# Replacements in a nanobody directed at a putative NAD(P)H nitroreductase

Target, a putative NAD(P)H nitroreductase from Flavobacteriales: MKYNLSEINALIKDRRTIYPEFFSDRKVHREQVELLLNNAIWAPSHGMTQPWRFKIFMDEGKTRLGEFLRDMYIEKTPKDEVNEIKLGRMTNRPAKASAVIAICMERQPSEQIPEIEEIEAVACAVQNMHLTATAYGLGGFWSSPKLIYTDEMKNFLDIGEKDRCLGLFYIGYPGEEWPKGQRKPIEYVTEWIQK

Starting nanobody (VHH): QWQLVESGGGLVQAGGSLRLSCTASGFGVRYYAMGWYRQTAGNEREWVAFITDEDIINYADSVEGRFTISRDNAKNTVYLQMNSLKPEDTAVYYCAAGFDGEMSEVYFLYWGQGTPVTVSS

The predicted pose of the binder on its target:
């Protein structure tokens, strides 16, 4: 089967973060989230361990998530270091999204696969989701503040001590113009070793 | 209401220097990503430089080593010091404010009106 390379190139170049502050009120339906997840699981993984685990916050679940993030930021941040702007964003962003996906990694029990490769596999799954969201005209935002990497986050998500949360992926329809992007040309990030 | 006002543009000879200023009102520049873009006639705006709320700085390759972005939180102002100017630096320069994400791109949502810079041969 042949695919249109120009459309694939455009999709990859058009993918952008859309912050929840700029989502519209239009709802993303469960079936659309399911499509994102169905594409996410086609990421590669060493030994086919398929370490990606997804926990979907919708409706009242988003409220619980926002309250948890607020409470943890307050508990974990010295009072003289509290950033009220960050606190407000963290607390309110789940409610602004149609859905929030906690991106988790289930560590293989034998630990024979290097952990970094399981993290890489989950990152590939999230990129598949982000590209799918872009193709659907949906915005995505992958947030990974330091609070993500705490034992309290693991307890809230009900994941094991060897497991990880790698971030929160926020999904919504954009309410603003799609942003333009820019990257370094490949000659600045590429070394050809042909000898 | 959020506003960004650029100043400091003008006409300058090649090899010269110019400092652009961007003063914010309605919000504190220390809490947001701040950046400079430029636009030539018939082209899309291109990114020039940004500074995050954690003081992470990056430049477009075409200006690195010649331009310097900085922030004065007390004056609520962001600067672009432009040295060794070239005719290809001729553009309208825009200040922008937005968000920086951990696993996400810097995203700019508020823009100034622009300040023109002309670099003559």
């Amino acid at each position: 089967m042949k695919y249109n390379l120009s459309e694939i190139n455009a999709l990859i170049k058009d993918r952008r973060t859309i912050y929840p502050e700029f989502f519209s009120d239009r709802k993303v339906h469960r079936e659309q989230v399911e499509l994102l997840l169905n594409n996410a699981i086609w990421a590669p993984s060493h030994g086919m361990t398929q370490p990606w685990r997804f926990k979907i916050f919708m409706d009242e679940g988003k409220t619980r998530l926002g309250e948890f993030l607020r409470d943890m930021y307050i508990e974990k941040t010295p009072k003289d270091e509290v950033n009220e702007i960050k606190l407000g964003r963290m607390t309110n962003r789940p409610a602004k999204a149609s859905a929030v996906i906690a991106i988790c990694m289930e560590r293989q029990p034998s630990e024979q696969i290097p952990e970094i490769e399981e993290i890489e596999a989950v990152a590939c799954a999230v990129q598949n989701m982000h590209l799918t969201a872009t193709a659907y005209g949906l915005g995505g935002f992958w947030s990974s503040p330091k609070l993500i990497y705490t034992d309290e986050m693991k307890n809230f998500l009900d994941i094991g001590e060897k497991d990880r949360c790698l971030g929160l992926f926020y999904i919504g329809y954009p309410g603003e113009e799609w942003p333009k992007g820019q990257r370094k040309p490949i000659e600045y990030v590429t070394e050809w070793i042909q000898k | 209401q959020w506003q960004l006002v650029e100043s400091g543009g003008g006409l300058v000879q090649a090899g010269g220097s110019l400092r652009l200023s961007c003063t914010a009102s309605g919000f504190g520049v220390r809490y947001y990503a701040m950046g400079w873009y430029r636009q030539t006639a018939g082209n899309e705006r291109e990114w020039v430089a940004f500074i995050t709320d954690e003081d992470i700085i990056n430049y477009a390759d075409s200006v690195e080593g010649r331009f310097t972005i900085s922030r004065d939180n007390a004056k609520n102002t962001v600067y672009l010091q432009m040295n060794s100017l070239k005719p290809e630096d001729t553009a309208v320069y825009y200040c922008a404010a937005g968000f920086d994400g951990e696993m996400s791109e810097v995203y700019f949502l508020y823009w100034g009106q622009g300040t023109p810079v002309t670099v003559s041969s």

The site consisted largely of target loops. In the starting complex, the binder's CDR3 lay against target R15, T17, Y19, E21, F22 and R183 and reached the segment from F141 to P145. CDR1 and CDR2 met the helical region around target I85 and R89, while framework residues touched target K180, Q182, K184 and Y188.

All structures and effects described here came from computation, and none was measured experimentally. Each candidate was compared with the baseline, the best design up to that point. Numbering is sequential along each chain and follows no antibody scheme.

## Y32→F

Binder Y32, in CDR1, only grazed target I85 and R89. With Y32→F, the binder was expected to bind about as tightly, and the baseline was kept. The phenylalanine rested against target I85, while binder E54 lost its salt bridge to target K86. The tyrosine hydroxyl appeared to contribute little.

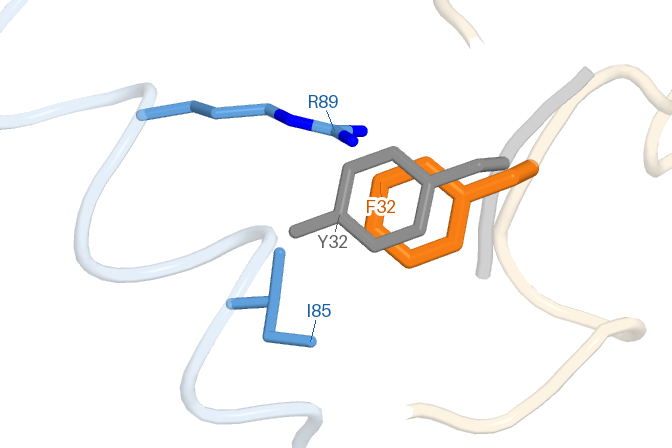
Y32→F beside target I85 and R89, with the old side chain in gray, the new one in orange and target residues in blue. Here and below, any dashes link polar atoms that lie close in one sampled model; only those that persist from model to model count as bonds in the text.

## D53→Q/F99→N

Binder D53, in CDR2, lightly touched target K86 and R89, and F99, in CDR3, lay against target Y19, E21, F22 and R89. Relative to the baseline, the pair was predicted to strongly disfavor complex formation and was dropped. No reliable bound arrangement emerged. Exchanging a well-packed ring for a small polar amide was a plausible cause, although neither replacement was tested alone.

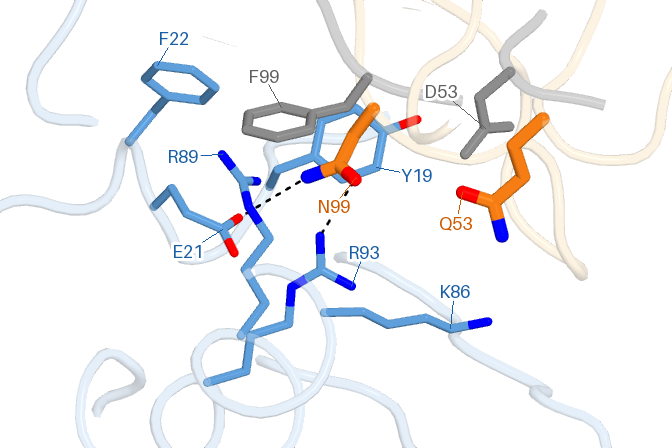
D53→Q/F99→N with target Y19, E21, F22, K86 and R89.

## Y32→W

Tryptophan enlarged the ring at binder position 32, on the fringe of target I85 and R89. This variant was computed to bind about as tightly as the baseline and was not adopted. W32 merely brushed target R89, so its extra surface apparently found little to cover.

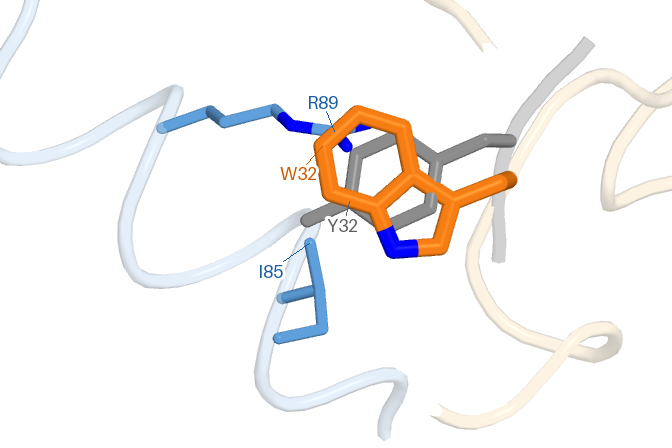
Y32→W near target I85 and R89.

## F99→M/S104→H

Binder F99 covered the patch around target Y19 and F22. S104, also in CDR3, touched target T17 and F141 and hydrogen-bonded to T17 and the W142 backbone. With both replacements, the binder was expected to bind less tightly, and the baseline stood. The candidate could not be placed on the target with confidence. Loss of the flat ring, crowding by histidine, or both may have been responsible.

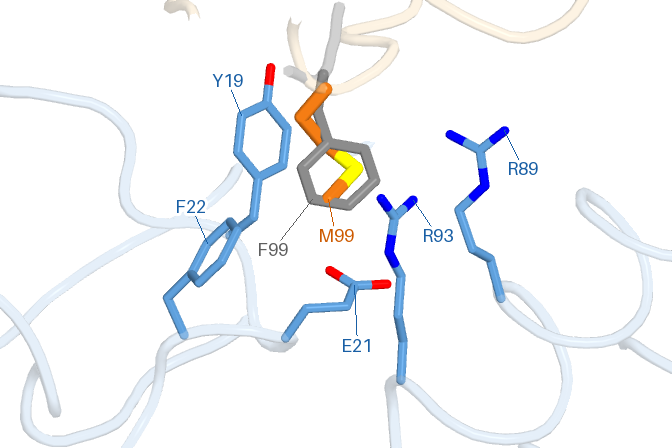
F99→M with target Y19, E21, F22 and R89.

## Y107→S

Binder Y107, in CDR3, rested against target Y19, F22 and P179. Relative to the baseline, Y107→S was predicted to favor complex formation, and it was carried forward. Serine retained only the packing against target Y19, so the contacts did not explain the gain.

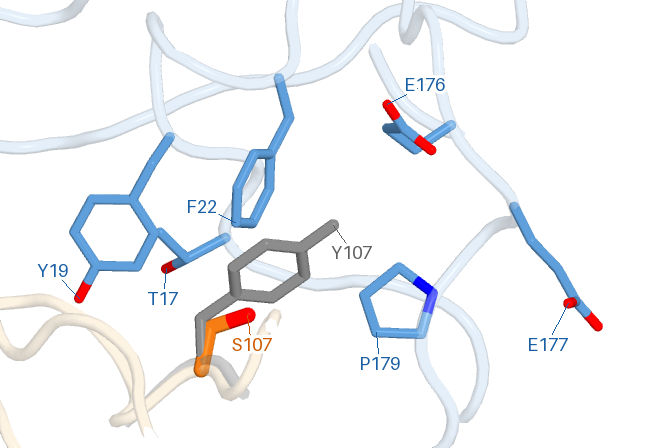
Y107→S with target Y19, F22 and P179.

## Y32→H/G101→T

In the new baseline, binder Y32 leaned on target R89, and the backbone of G101, in CDR3, hydrogen-bonded to target Y19. The double variant was computed to bind far less tightly and was set aside. Its bound position was uncertain. A branched threonine may have restricted a loop shape open to glycine, but the histidine could also have contributed.

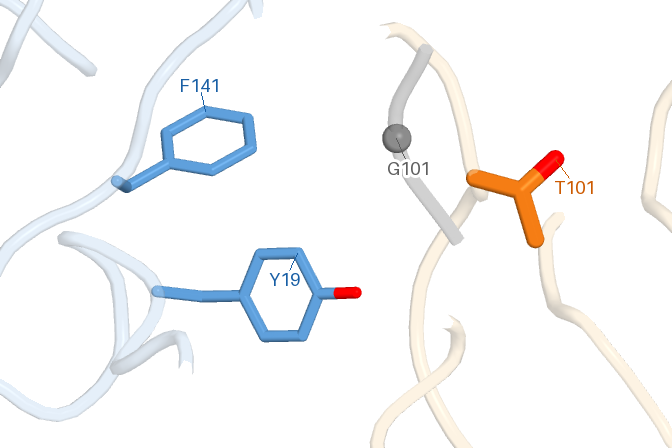
G101→T near target Y19 and F141.

## Y31→D/D100→G

Binder Y31, in CDR1, touched target I85 and made a backbone hydrogen bond to target R89, while D100, in CDR3, grazed target Y19. With Y31→D/D100→G, the binder was expected to bind more tightly, and this candidate became the baseline.

D31 kept the tyrosine's contacts and added a hydrogen bond to target N83, while G100 still only grazed Y19. Binder M103 gained a backbone hydrogen bond to target S144. Lost were the salt bridge from binder E54 to target K86 and the hydrogen bonds from binder G101 and S104 to target Y19 and T17, respectively. A short hydrogen-bond acceptor at 31 or a more pliable backbone at 100 could have outweighed these losses.

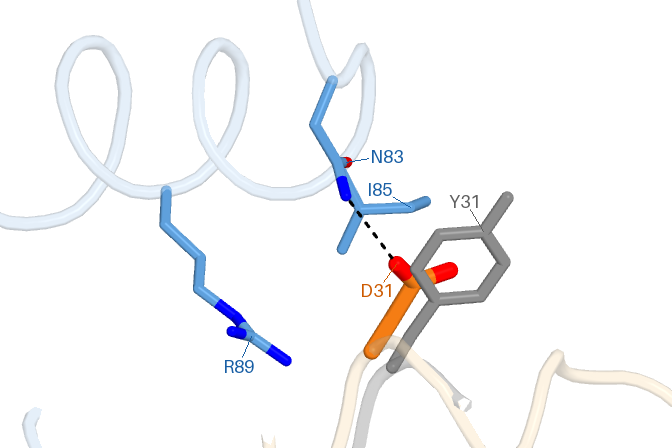
Y31→D with target N83, I85 and R89.

## E102→L/E105→D

In CDR3, binder E102 hydrogen-bonded to target S143 and the S144 backbone. E105 formed salt bridges with target R15 and R183 and hydrogen bonds with T17 and Y19. Relative to the baseline, the pair was predicted to disfavor complex formation and was not kept.

D105 preserved these polar contacts and also touched target R16. L102, however, only skimmed target S144, and binder M103 lost its bond to that residue. This suggested a cost from putting a nonpolar side chain beside the target serines, though the shorter reach of aspartate could not be excluded.

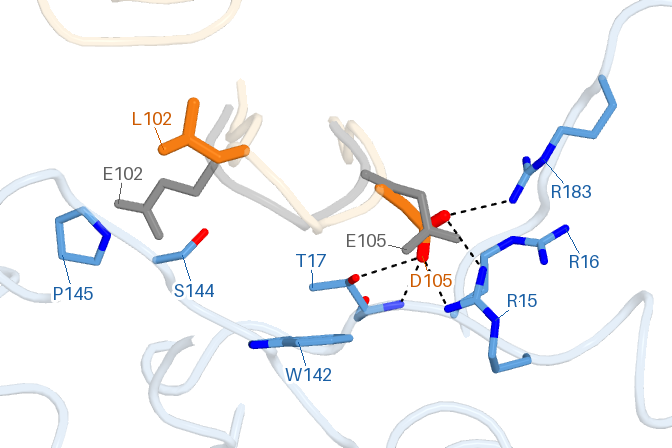
E102→L/E105→D with target R15, T17, S144 and R183.

## F99→Y

This replacement added a hydroxyl to the binder ring lying against target Y19, E21, F22 and R89. The variant's computed binding was about as tight as that of the baseline, which was retained. Y99 had the same partners, and binder G100 gained a backbone hydrogen bond to target Y19. The patch seemed to accept either aromatic ring.

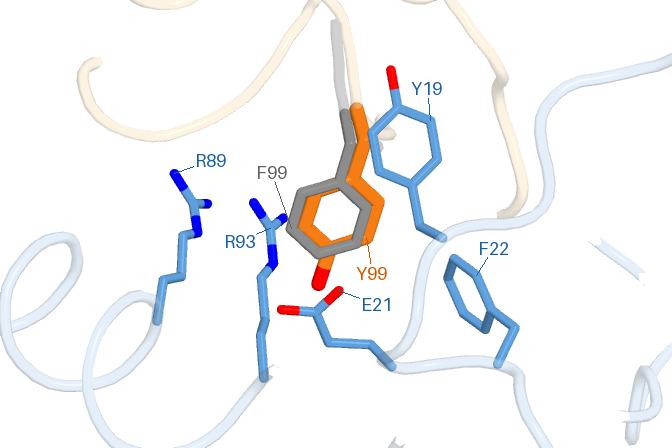
F99→Y with target Y19, E21, F22 and R89.

## Y32→F/F99→L

Binder Y32 made marginal contact with target I85 and R89, and F99 spanned target Y19, E21, F22 and R89. With Y32→F/F99→L, binding was expected to weaken, so the baseline was unchanged. F32 brushed only R89, L99 no longer reached it, and binder M103 lost its hydrogen bond to target S144. Because Y32→F alone had been neutral in the starting design, leucine's smaller, nonaromatic surface was the likelier cause.

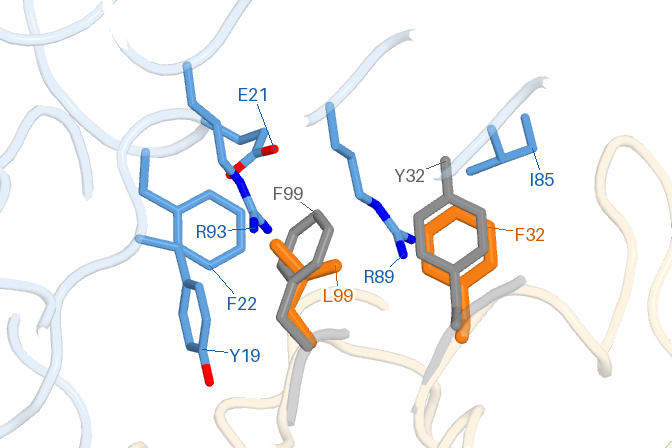
Y32→F/F99→L with target Y19, F22, I85 and R89.

## E105→K

Binder E105 paired with target R15 and R183 and hydrogen-bonded to T17 and Y19. Relative to the baseline, lysine here was predicted to strongly disfavor complex formation and was rejected. No dependable complex was obtained. The charge reversal probably turned attraction to the target arginines into repulsion.

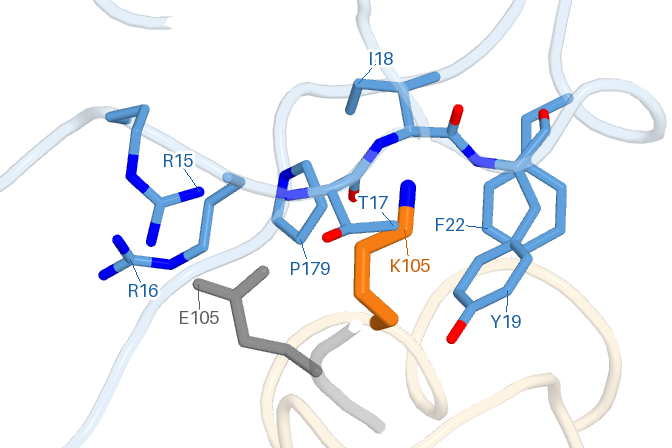
E105→K laid onto the earlier design's pose, with target R15, R16, T17 and Y19.

## D31→E/Y32→K

Binder D31 engaged target N83, I85 and R89, with Y32 at the edge of the same patch. This variant was computed to bind far less tightly than the baseline and was discarded. E31 kept the I85 and R89 contacts but not the N83 hydrogen bond, and K32 found no stable partner. Binder F99 parted from target R89, while binder Y110 came against target F22. The longer acid may have fitted poorly, or lysine may have been repelled by R89.

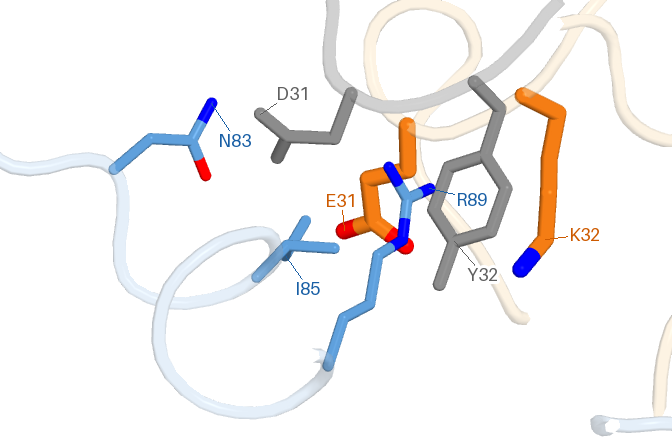
D31→E/Y32→K with target N83, I85 and R89.

## E102→N/E105→Y

Binder E102 bonded to target S143 and S144, and E105 to target R15, T17, Y19 and R183. With both glutamates replaced, the binder was expected to bind much less tightly, and the baseline stood. The modelled complex was too uncertain for contacts to be assigned. A bulky neutral ring at 105 could not supply the salt bridges, a likely penalty, although the share of N102 was unresolved.

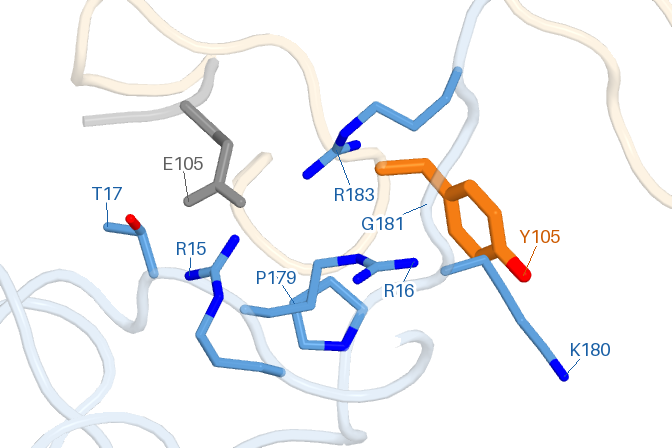
E105→Y laid onto the earlier design's pose, with target R15, T17 and R183.

## S104→G

Binder S104 sat against target T17 and F141 and hydrogen-bonded to the W142 backbone. Relative to the baseline, S104→G was predicted to favor complex formation, and it was adopted. Glycine gave up those contacts and made a backbone hydrogen bond to target Y19. Removing the side chain may have let CDR3 settle more comfortably against that target loop.

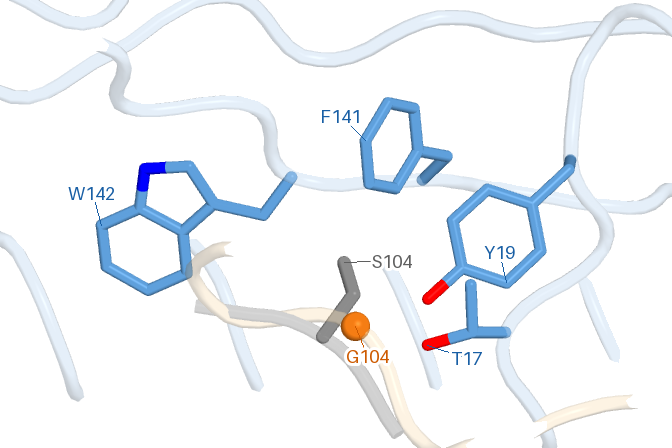
S104→G with target T17, Y19, F141 and W142.

## G100→M

Binder G100 made only glancing contact with target Y19. The methionine variant was computed to bind far less tightly than the baseline and was not kept. M100 added no packing, and binder E102 lost its hydrogen bond to target S143. The effect was probably indirect, with a side chain at 100 disturbing the shape of CDR3.

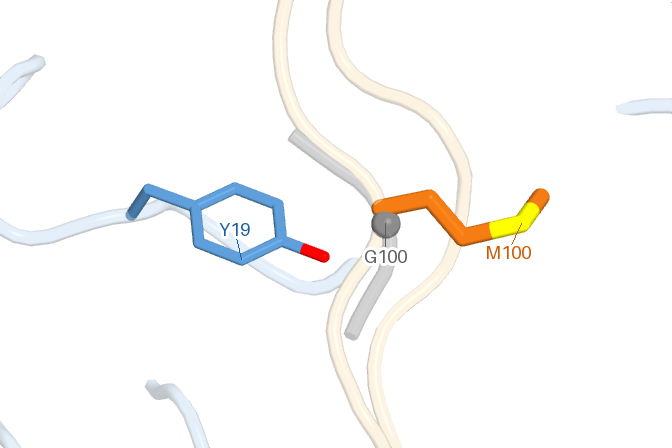
G100→M beside target Y19.

## S107→Y/L109→P

In CDR3, binder S107 touched target Y19, and L109 lay against target F22 and E176. With S107→Y/L109→P, the binder was expected to bind more tightly, and both replacements entered the baseline.

The restored tyrosine again covered target Y19, F22 and P179, while P109 touched F22 alone. Binder G100 gained a backbone hydrogen bond to target Y19, and binder F99 lost contact with target R89. Since serine had earlier been preferred at 107, either proline supplied the gain, perhaps by stiffening the loop, or tyrosine fitted better in the altered CDR3.

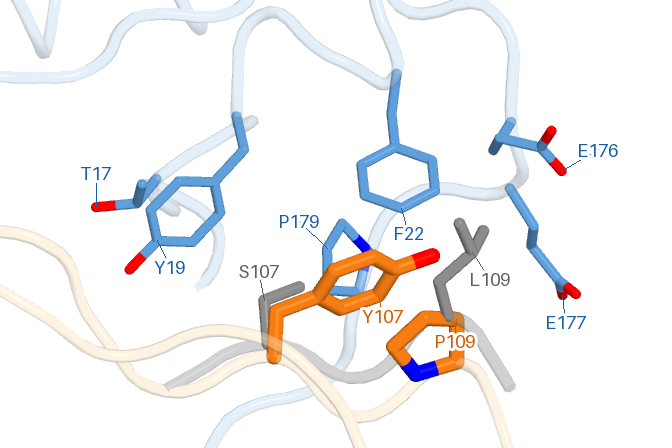
S107→Y/L109→P with target Y19, F22, E176 and P179.

## D31→P/G101→T

Binder D31 hydrogen-bonded to target N83 and contacted I85 and R89, while G101 skimmed target Y19 and F141. Relative to the baseline, the pair was predicted to disfavor complex formation and was dropped. P31 lost only the N83 bond, and T101 stayed as peripheral as glycine. Binder D53 gained a salt bridge to target K86, and binder F99 regained target R89. The missing hydrogen bond or tighter backbone restraints at either position may have outweighed these additions.

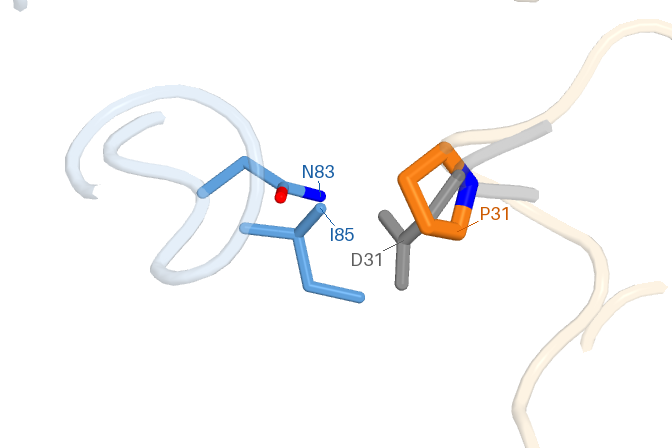
D31→P with target N83 and I85.

## F99→P

Binder F99 now rested on target Y19, E21 and F22. The proline variant was computed to bind far less tightly than the baseline and was rejected. P99 kept Y19 and F22 but lost E21. Binder G100 also lost its hydrogen bond to target Y19, and binder E102 its hold on target S144. Proline probably both reduced the packing surface and distorted the loop.

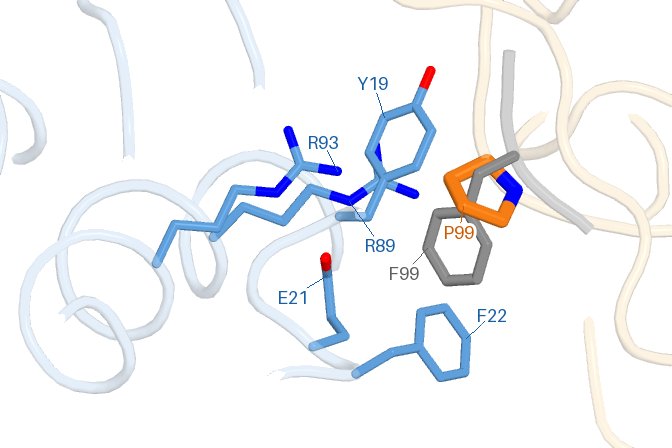
F99→P with target Y19, E21, F22 and R89.

## Y31→D/D100→G/S104→G/L109→P

The best design of the series: QWQLVESGGGLVQAGGSLRLSCTASGFGVRDYAMGWYRQTAGNEREWVAFITDEDIINYADSVEGRFTISRDNAKNTVYLQMNSLKPEDTAVYYCAAGFGGEMGEVYFPYWGQGTPVTVSS

This design was predicted to bind far more tightly than the start, with a confidently modelled interface. Position 107 had returned to tyrosine. Outside CDR1 and CDR3, binder E44, D53 and D61 formed salt bridges with target K180, R89 and K184, respectively, and binder W47 engaged target Q182.

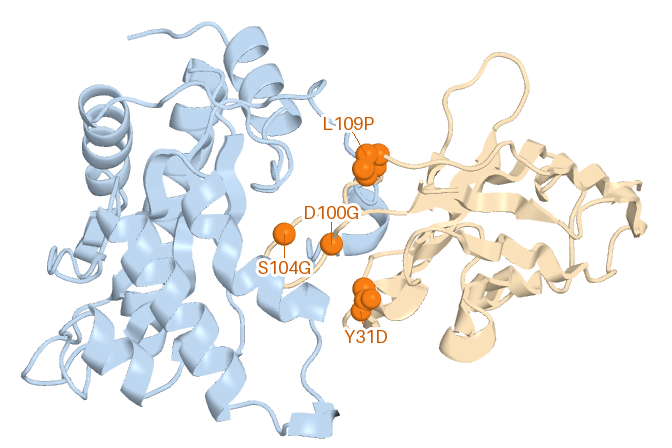
The whole final complex, with the target in pale blue, the binder in pale orange and side chains that differ from the start as orange spheres.

## What the target wants from a binder

The predictions favored an interface carried by CDR3, with glutamate at binder 105 facing target R15 and R183 and glutamate at 102 hydrogen-bonding to target S143 and S144. At 99, they preferred phenylalanine or tyrosine against target Y19, E21 and F22. Glycine was favored at binder 100 and 104 and, on the evidence of paired replacements only, at 101. Aspartate at 31, which reached target N83, was likewise favored in combination, as was Y107 with P109 over target F22. Binder position 32 tolerated tyrosine, phenylalanine or tryptophan.

The predictions argued most directly against lysine at 105, methionine at 100 and proline at 99. Paired replacements also cautioned against other nonaromatic residues at 99, removal of the acid at 102 or 105, and lysine at 32 beside target R89.